Student: What are we starting from?

Tutor: The target is a WGR domain-containing protein from Desulfovibrio: MTYDLPDQSTSGKFWIGEARPEGLMLHWGKQGTSGQQRFIPADKCESNNAVLELEARAAKKLRDGYVLNTTKSSL

The binder is a nanobody, numbered sequentially along its chain: QVQLVESGGGLVQPRGSLRLSCAASGFTDDILLMSWYRQAPGKEREMVSTIFMYSGITNYSDSVKGRFTISRDNAKNTVYLHMNSLKPEDTAVYYCNAYLGRDNPWGQGTQVTVSS

Modelled complex:
Amino acid sequence: MTYDLPDQSTSGKFWIGEARPEGLMLHWGKQGTSGQQRFIPADKCESNNAVLELEARAAKKLRDGYVLNTTKSSL
Amino acid sequence: QVQLVESGGGLVQPRGSLRLSCAASGFTDDILLMSWYRQAPGKEREMVSTIFMYSGITNYSDSVKGRFTISRDNAKNTVYLHMNSLKPEDTAVYYCNAYLGRDNPWGQGTQVTVSS
Repeated sequence: MTYDLPDQSTSGKFWIGEARPEGLMLHWGKQGTSGQQRFIPADKCESNNAVLELEARAAKKLRDGYVLNTTKSSL
Repeated sequence: QVQLVESGGGLVQPRGSLRLSCAASGFTDDILLMSWYRQAPGKEREMVSTIFMYSGITNYSDSVKGRFTISRDNAKNTVYLHMNSLKPEDTAVYYCNAYLGRDNPWGQGTQVTVSS
């Protein structure tokens, strides 16, 4: 499960989460850069569930003013 | 594909209540979250409330917190927006959105008008 949550400005930030069986992969940073990444093993996720951890973090990003990326595929 | 149909909009007095419905049909198993947005004349469309389909976690904009409640009916893939203590500032077209990632359809919108 993947959420792509850029902030509300064209020069803003991006935040992407991907839930995998083994844990939660995060990518974030300034728009147009490689950004940073972090992996949270499933046993460090809420209820040992990467999907629950992802949804909790995505909910917080939405509260912080990020918006869902509804764009079509790049190019 | 996923289609969305909103209903329940109308004219209401201040401090009144309305319930909006958004019925999703099609390949709904892929929906990650559903949201209500609104757009008042001359303003940008803004998020009102979101519900995550796996966890049931809900989010609200500050302007509606404590007055609006989002909920869902698992059996029908229907999401509701319960609006209480309505104000003239809540007047807008309300849109339902389903987030699937690459395909994020919108409903046609339903008008809510709160008389002054």

All structures and outcomes here are model predictions, untested by experiment.

Student: How does it sit?

Tutor: The binder's CDR2 lies along a target helix, with Phe52 against the target's Glu55, Ala58, Ala59 and Leu62, and Ser55 hydrogen-bonded to that glutamate. CDR1 and CDR3 meet the target's N-terminal stretch and its loop around Leu68 and Thr70.

Student: Should the binder mutation Tyr99Phe, in CDR3, be avoided?

Tutor: Yes, predicted binding drops. Tyr99 rests on the target's Tyr3 and Leu68 and hydrogen-bonds to the backbone of Asp4. Phenylalanine lacks the hydroxyl and yields no reliable pose, suggesting that this polar anchor matters.

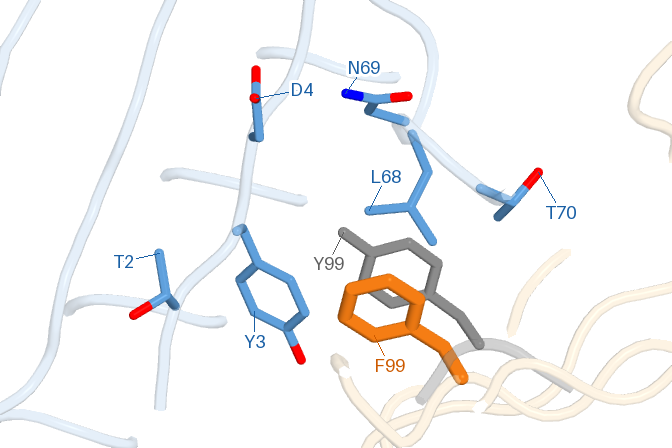
Tyr99Phe near the target's Tyr3, Asp4 and Leu68, with the old side chain gray, the new one orange and target residues blue. In every panel, a dashed line is a polar contact in that particular model; some don't hold up in repeat predictions, and the text doesn't count them.

Student: How would Tyr54Arg with Asn59Tyr, both in CDR2, change the interaction?

Tutor: They would strengthen it greatly in the model, and both enter the baseline. Position 54 leaves the target's Asn49 and Leu52, keeps Val51, and gains Tyr3 and a backbone hydrogen bond to Glu55. Tyr59 trades a hydrogen bond to the target's Ala59 for packing on Leu62 and Arg63, while the binder's Thr58 backbone now bonds to that arginine. Arginine may suit the acidic neighbourhood and tyrosine may cover more helix, but their contributions can't be separated.

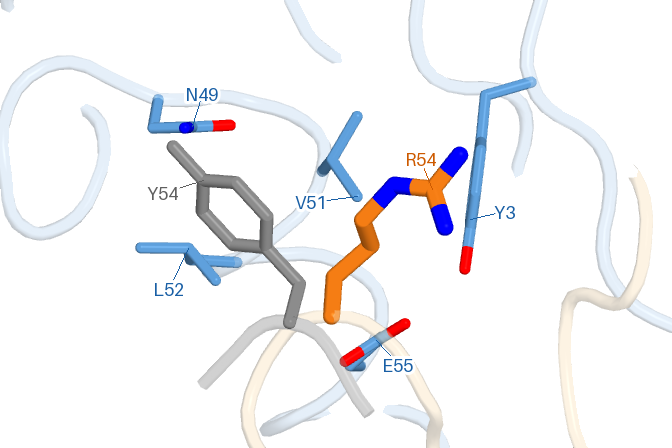
Tyr54Arg among the target's Tyr3, Asn49, Val51, Leu52 and Glu55.

Student: What verdict would you give Ser55Pro?

Tutor: Very unfavourable; predicted binding falls sharply. The binder's Ser55 holds the target's Glu55 through both backbone and side chain. Proline has neither an amide hydrogen nor a hydroxyl, which may be why no convincing pose emerges.

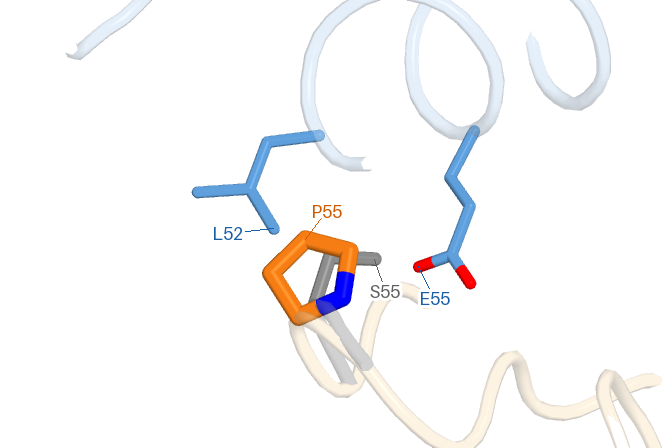
Ser55Pro, overlaid on the baseline pose, beside the target's Leu52 and Glu55.

Student: Should Ser55Thr with Tyr99Arg be avoided?

Tutor: Yes, expected binding drops steeply, with no dependable pose. Threonine adds a methyl beside the target's Glu55, and arginine replaces a ring that now lies on the target's Leu5 and Pro6. Either could be responsible.

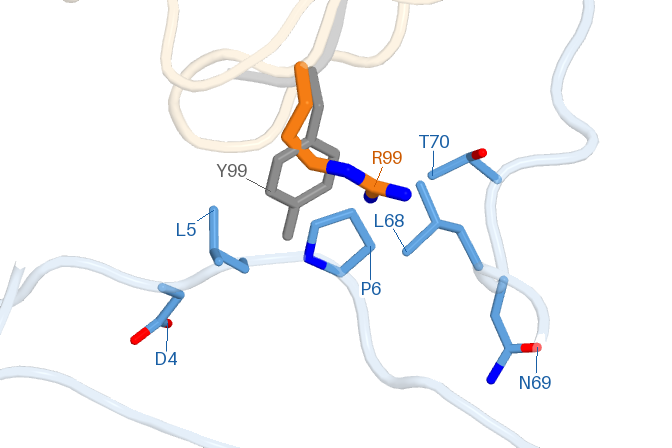
Tyr99Arg, overlaid on the baseline pose, near the target's Asp4, Leu5 and Pro6.

Student: How would Arg102Asn, in CDR3, change things?

Tutor: It likely wouldn't change binding, so the baseline stays. The arginine has no lasting target contact, and asparagine only grazes the target's Lys72 and Ser73, so little seems to be at stake.

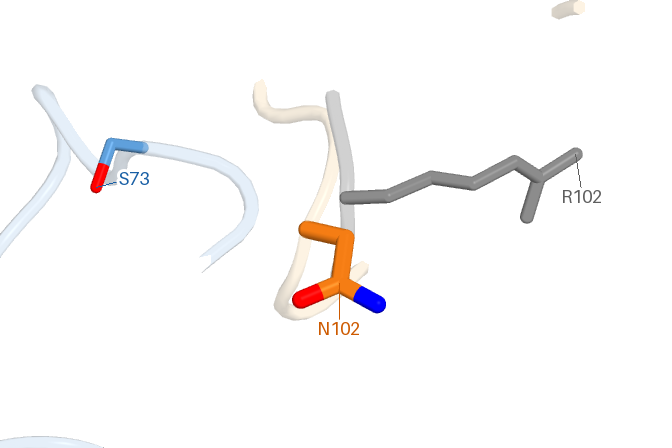
Arg102Asn near the target's Ser73.

Student: What is your verdict on Tyr59Glu?

Tutor: Neutral; predicted binding is flat, and tyrosine stays. Glutamate still meets the target's Leu62 and Arg63, adds Ala59, and forms a salt bridge with the arginine. However, the binder's Met47 leaves the target's Leu68 and the Thr58 backbone bond disappears, perhaps cancelling the gain.

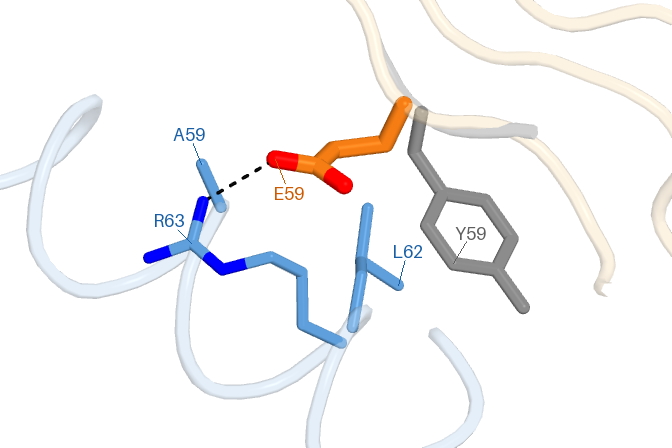
Tyr59Glu beside the target's Ala59, Leu62 and Arg63.

Student: Should Phe52Tyr be avoided?

Tutor: Not necessarily; it is predicted to be neutral, though it isn't adopted. Either ring covers the target's Leu5, Glu55, Ala58, Ala59 and Leu62, and the added hydroxyl finds no hydrogen-bond partner there.

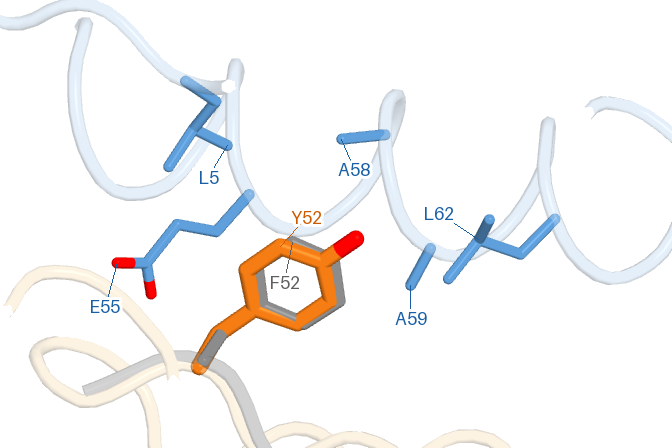
Phe52Tyr against the target's Leu5, Glu55, Ala58, Ala59 and Leu62.

Student: How would Ser35Arg with Ser55Thr affect the interaction?

Tutor: They would weaken it greatly, by prediction, leaving no credible pose. Ser35, in CDR1, only brushes the target's Leu68, and a long, charged arginine might crowd that spot. But the binder's contact with Glu55 is altered too, so the cause is unclear.

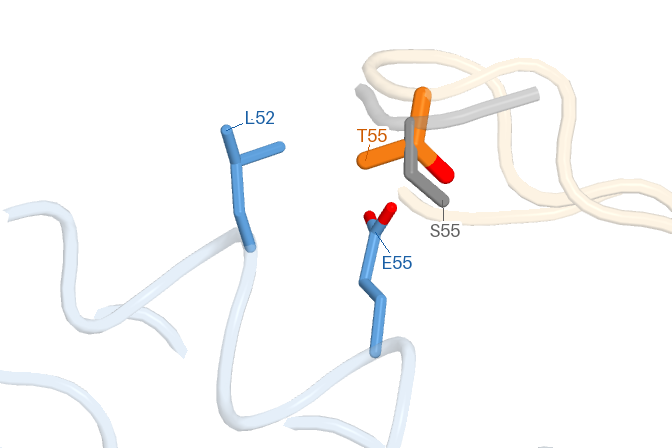
Ser55Thr, overlaid on the baseline pose, near the target's Leu52 and Glu55.

Student: What verdict does Asn104Tyr, in CDR3, get?

Tutor: Favourable; modelled binding goes up, and it joins the baseline. Asparagine rests only on the target's Thr70. Tyrosine keeps that, reaches Pro6 and makes a backbone hydrogen bond to Ser73, while the binder's Tyr99 gains a bond to the target's Asp4. The broad ring probably helps by spanning the target's two loop regions.

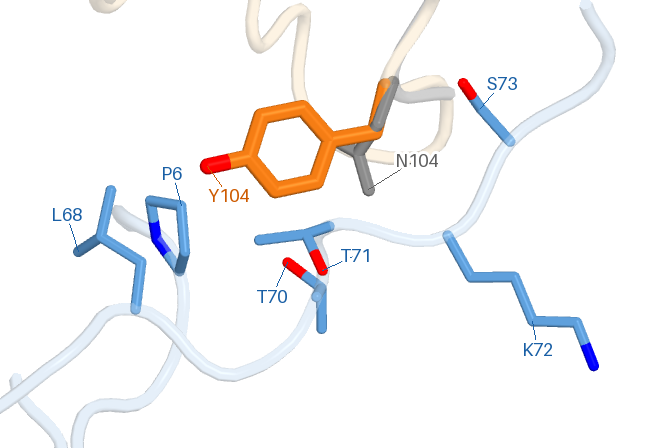
Asn104Tyr near the target's Pro6, Thr70 and Ser73.

Student: On this baseline, should Tyr59Glu be avoided?

Tutor: Yes, this time predicted binding drops. The salt bridge to the target's Arg63 forms again, but the binder's Leu33, Met47 and Phe52 lose the target's Pro6, Leu68 and Leu5, respectively. The charge pair apparently can't repay that lost packing, so a neutral mutation needn't stay neutral in a new background.

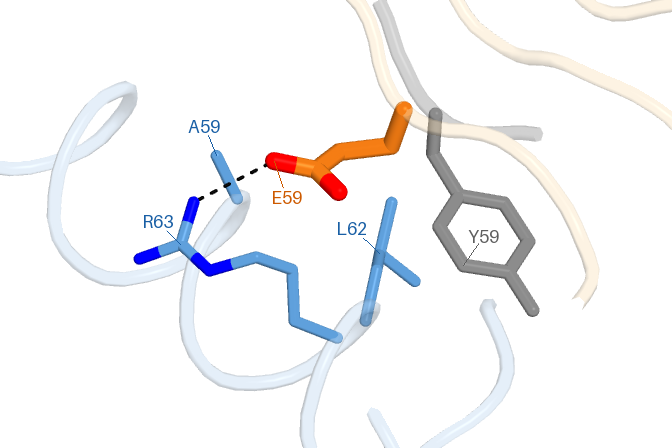
Tyr59Glu next to the target's Ala59, Leu62 and Arg63.

Student: How would Thr58Ser, in CDR2, change the interaction?

Tutor: It would weaken it severely in the model. The backbone hydrogen bond to the target's Arg63 fades to a glancing touch. The binder also loses packing on the target's Pro6, Leu62 and Leu68 while gaining some on Met1 and Tyr3. Threonine's branch may steady the backbone, though the contacts don't show how one methyl does so much.

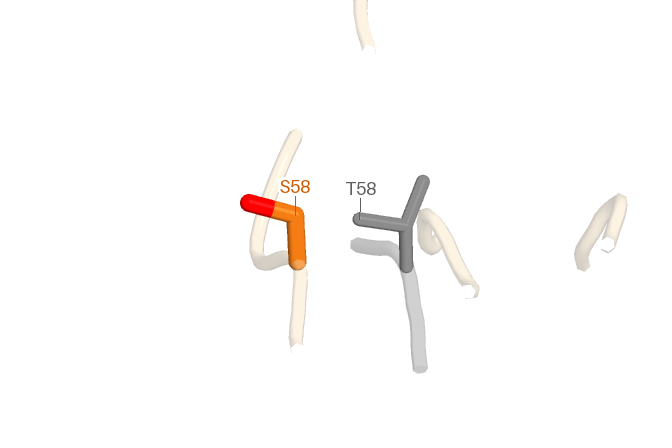
Thr58Ser, with no target residue close enough to be drawn.

Student: What is the verdict on Thr50Arg with Phe52Ile?

Tutor: Strongly unfavourable; computed binding plunges and no pose is trustworthy. Both original side chains touch the target's Leu62. Arginine brings bulk and charge to that nonpolar spot, and isoleucine removes the flat ring, so either may spoil the fit.

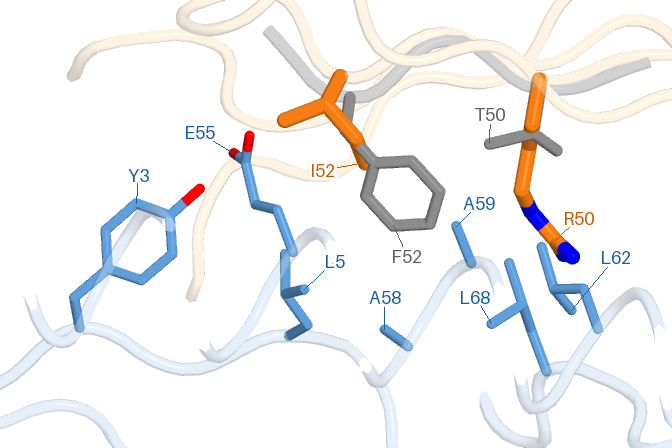
Phe52Ile and Thr50Arg, overlaid on the baseline pose, near the target's Leu5, Ala58, Ala59 and Leu62.

Student: Should Phe52Asn be avoided?

Tutor: Yes, predicted binding falls a long way, without a reliable pose. A small polar amide probably can't replace a ring across the target's Leu5, Ala58, Ala59 and Leu62. Tyrosine's tolerance earlier fits that reading.

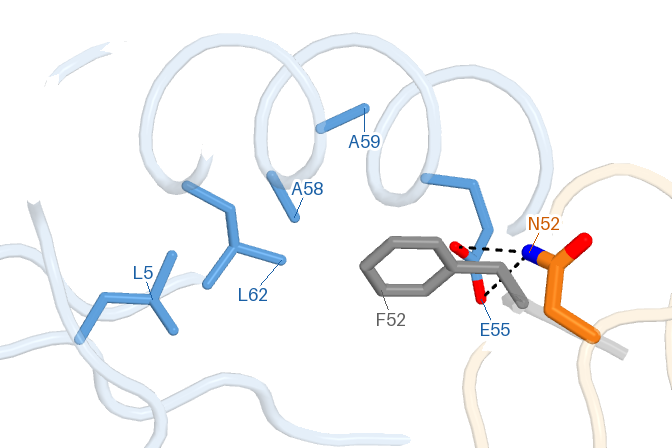
Phe52Asn facing the target's Leu5, Glu55, Ala58, Ala59 and Leu62.

Student: How would Tyr59Asn with Tyr104Gly change binding?

Tutor: They are expected to weaken it greatly, and the pose shifts. Asn59 hydrogen-bonds to the target's Arg63 and Ala59 backbone but gives up Leu62. Gly104 loses the target's Pro6 and Ser73 and scarcely reaches Thr70. The new hydrogen bonds seem a poor exchange for the rings, though neither mutation can be singled out.

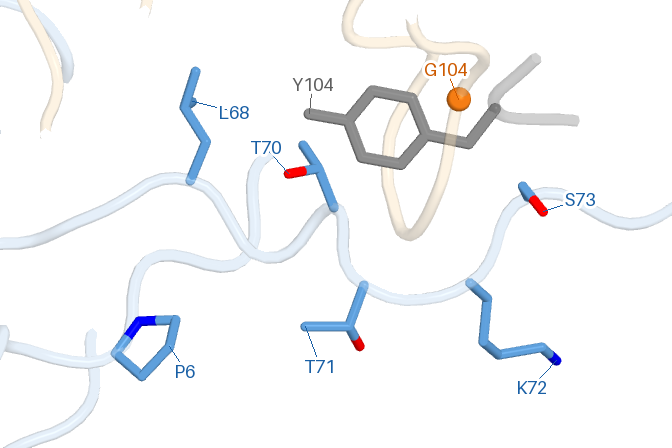
Tyr104Gly near the target's Pro6, Thr70 and Ser73.

Student: What verdict would you give Leu33Thr with Phe52Ser?

Tutor: Very unfavourable; modelled binding drops sharply, with no clear pose. Leu33, in CDR1, lies on the target's Pro6 and Leu68, and Phe52 covers the helix. Both replacements are smaller and more polar, presumably leaving nonpolar surface unfilled. Leu33's own share is unknown.

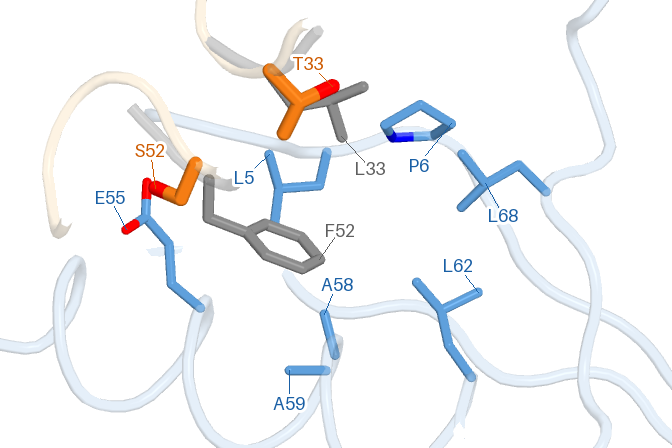
Phe52Ser and Leu33Thr, overlaid on the baseline pose, near the target's Pro6, Leu62 and Leu68.

Student: Should Ser55Thr be avoided on its own?

Tutor: Yes, predicted binding drops heavily. Threonine keeps the hydrogen bonds to the target's Glu55 and even adds contact with Leu52, so the contacts don't explain it. Its branch may strain the loop. This mutation alone could account for the earlier losses in pairs containing it, although that doesn't clear its partners.

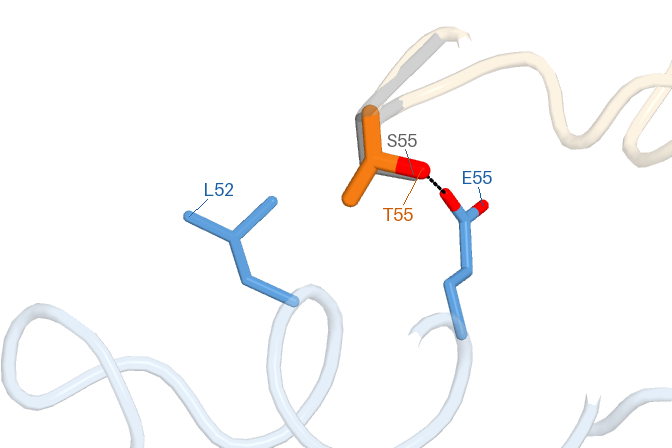
Ser55Thr beside the target's Leu52 and Glu55.

Student: How would Thr50Asn, in CDR2, change the interaction?

Tutor: The model has it weakening greatly. Threonine sits against the target's Leu62, whereas asparagine only skims Leu62 and Leu68. The binder also loses packing on the target's Leu5, Pro6 and Leu68 in favour of Met1 and Tyr3. An amide probably suits this leucine-lined patch poorly.

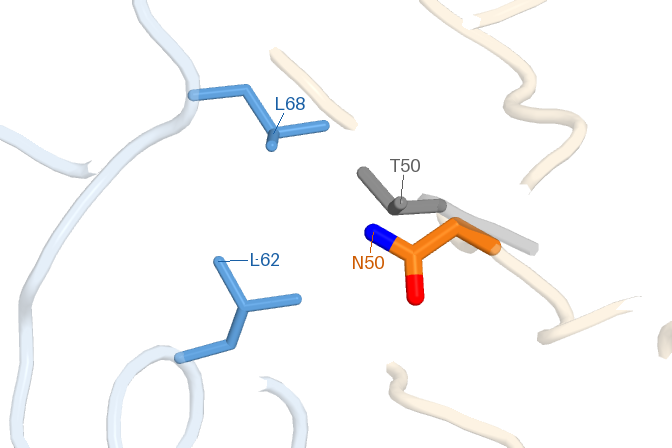
Thr50Asn near the target's Leu62 and Leu68.

Student: What is your verdict on Ile57Phe?

Tutor: Unfavourable; predicted binding goes down. This CDR2 isoleucine rests on the target's Ala56, and phenylalanine keeps that while adding Glu55. More contact doesn't help here, possibly because the ring crowds the glutamate that the binder's Arg54 and Ser55 hold.

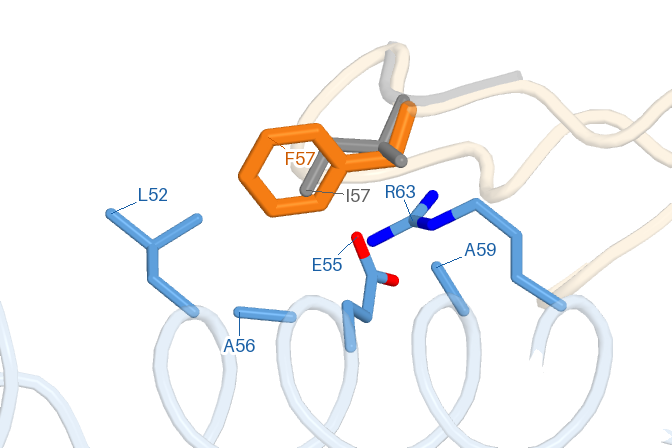
Ile57Phe near the target's Glu55 and Ala56.

Student: Should Leu32Arg, in CDR1, be avoided?

Tutor: No, it boosts predicted binding and enters the baseline. Leucine only leans on the target's Tyr3. Arginine preserves that and adds a salt bridge to Asp4 and a hydrogen bond to its backbone. Its long stem likely stands in for leucine while its charged tip reaches the acid.

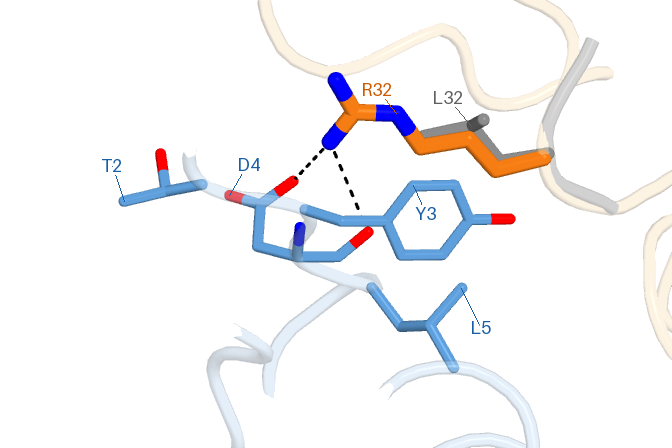
Leu32Arg beside the target's Tyr3 and Asp4.

Student: Which design comes out best overall?

Tutor: The one with Leu32Arg, Tyr54Arg, Asn59Tyr and Asn104Tyr, which has a confidently modelled interface and is predicted to bind far better than the start: QVQLVESGGGLVQPRGSLRLSCAASGFTDDIRLMSWYRQAPGKEREMVSTIFMRSGITYYSDSVKGRFTISRDNAKNTVYLHMNSLKPEDTAVYYCNAYLGRDYPWGQGTQVTVSS

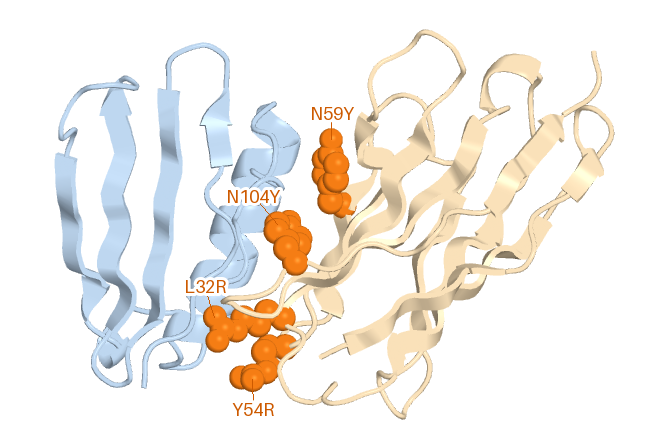
The final complex, with the target pale blue, the binder pale orange and side chains that differ from the start as orange spheres.

Student: So what does this target want from a binder?

Tutor: Along the target's helix, the predictions favour an aromatic ring at binder position 52, either phenylalanine or tyrosine, and serine at 55 to hold the target's Glu55. Around them, they favour the binder's Arg54 and Tyr59, which arrived together, with threonine at 50 and 58 and isoleucine at 57.

On the target's loops, they favour the binder's Arg32 and Tyr99 for polar bonds to Asp4, and its Tyr104 across Pro6 and Thr70. The binder's Leu33 and Met47 cover the target's Leu68, and several weaker variants lose that Met47 contact.

They argue against a small polar residue at binder position 52, proline or threonine at 55, asparagine at 50, serine at 58, phenylalanine at 57 or 99, and glutamate at 59 once Tyr104 is present. A new salt bridge looks worthwhile when the surrounding packing survives.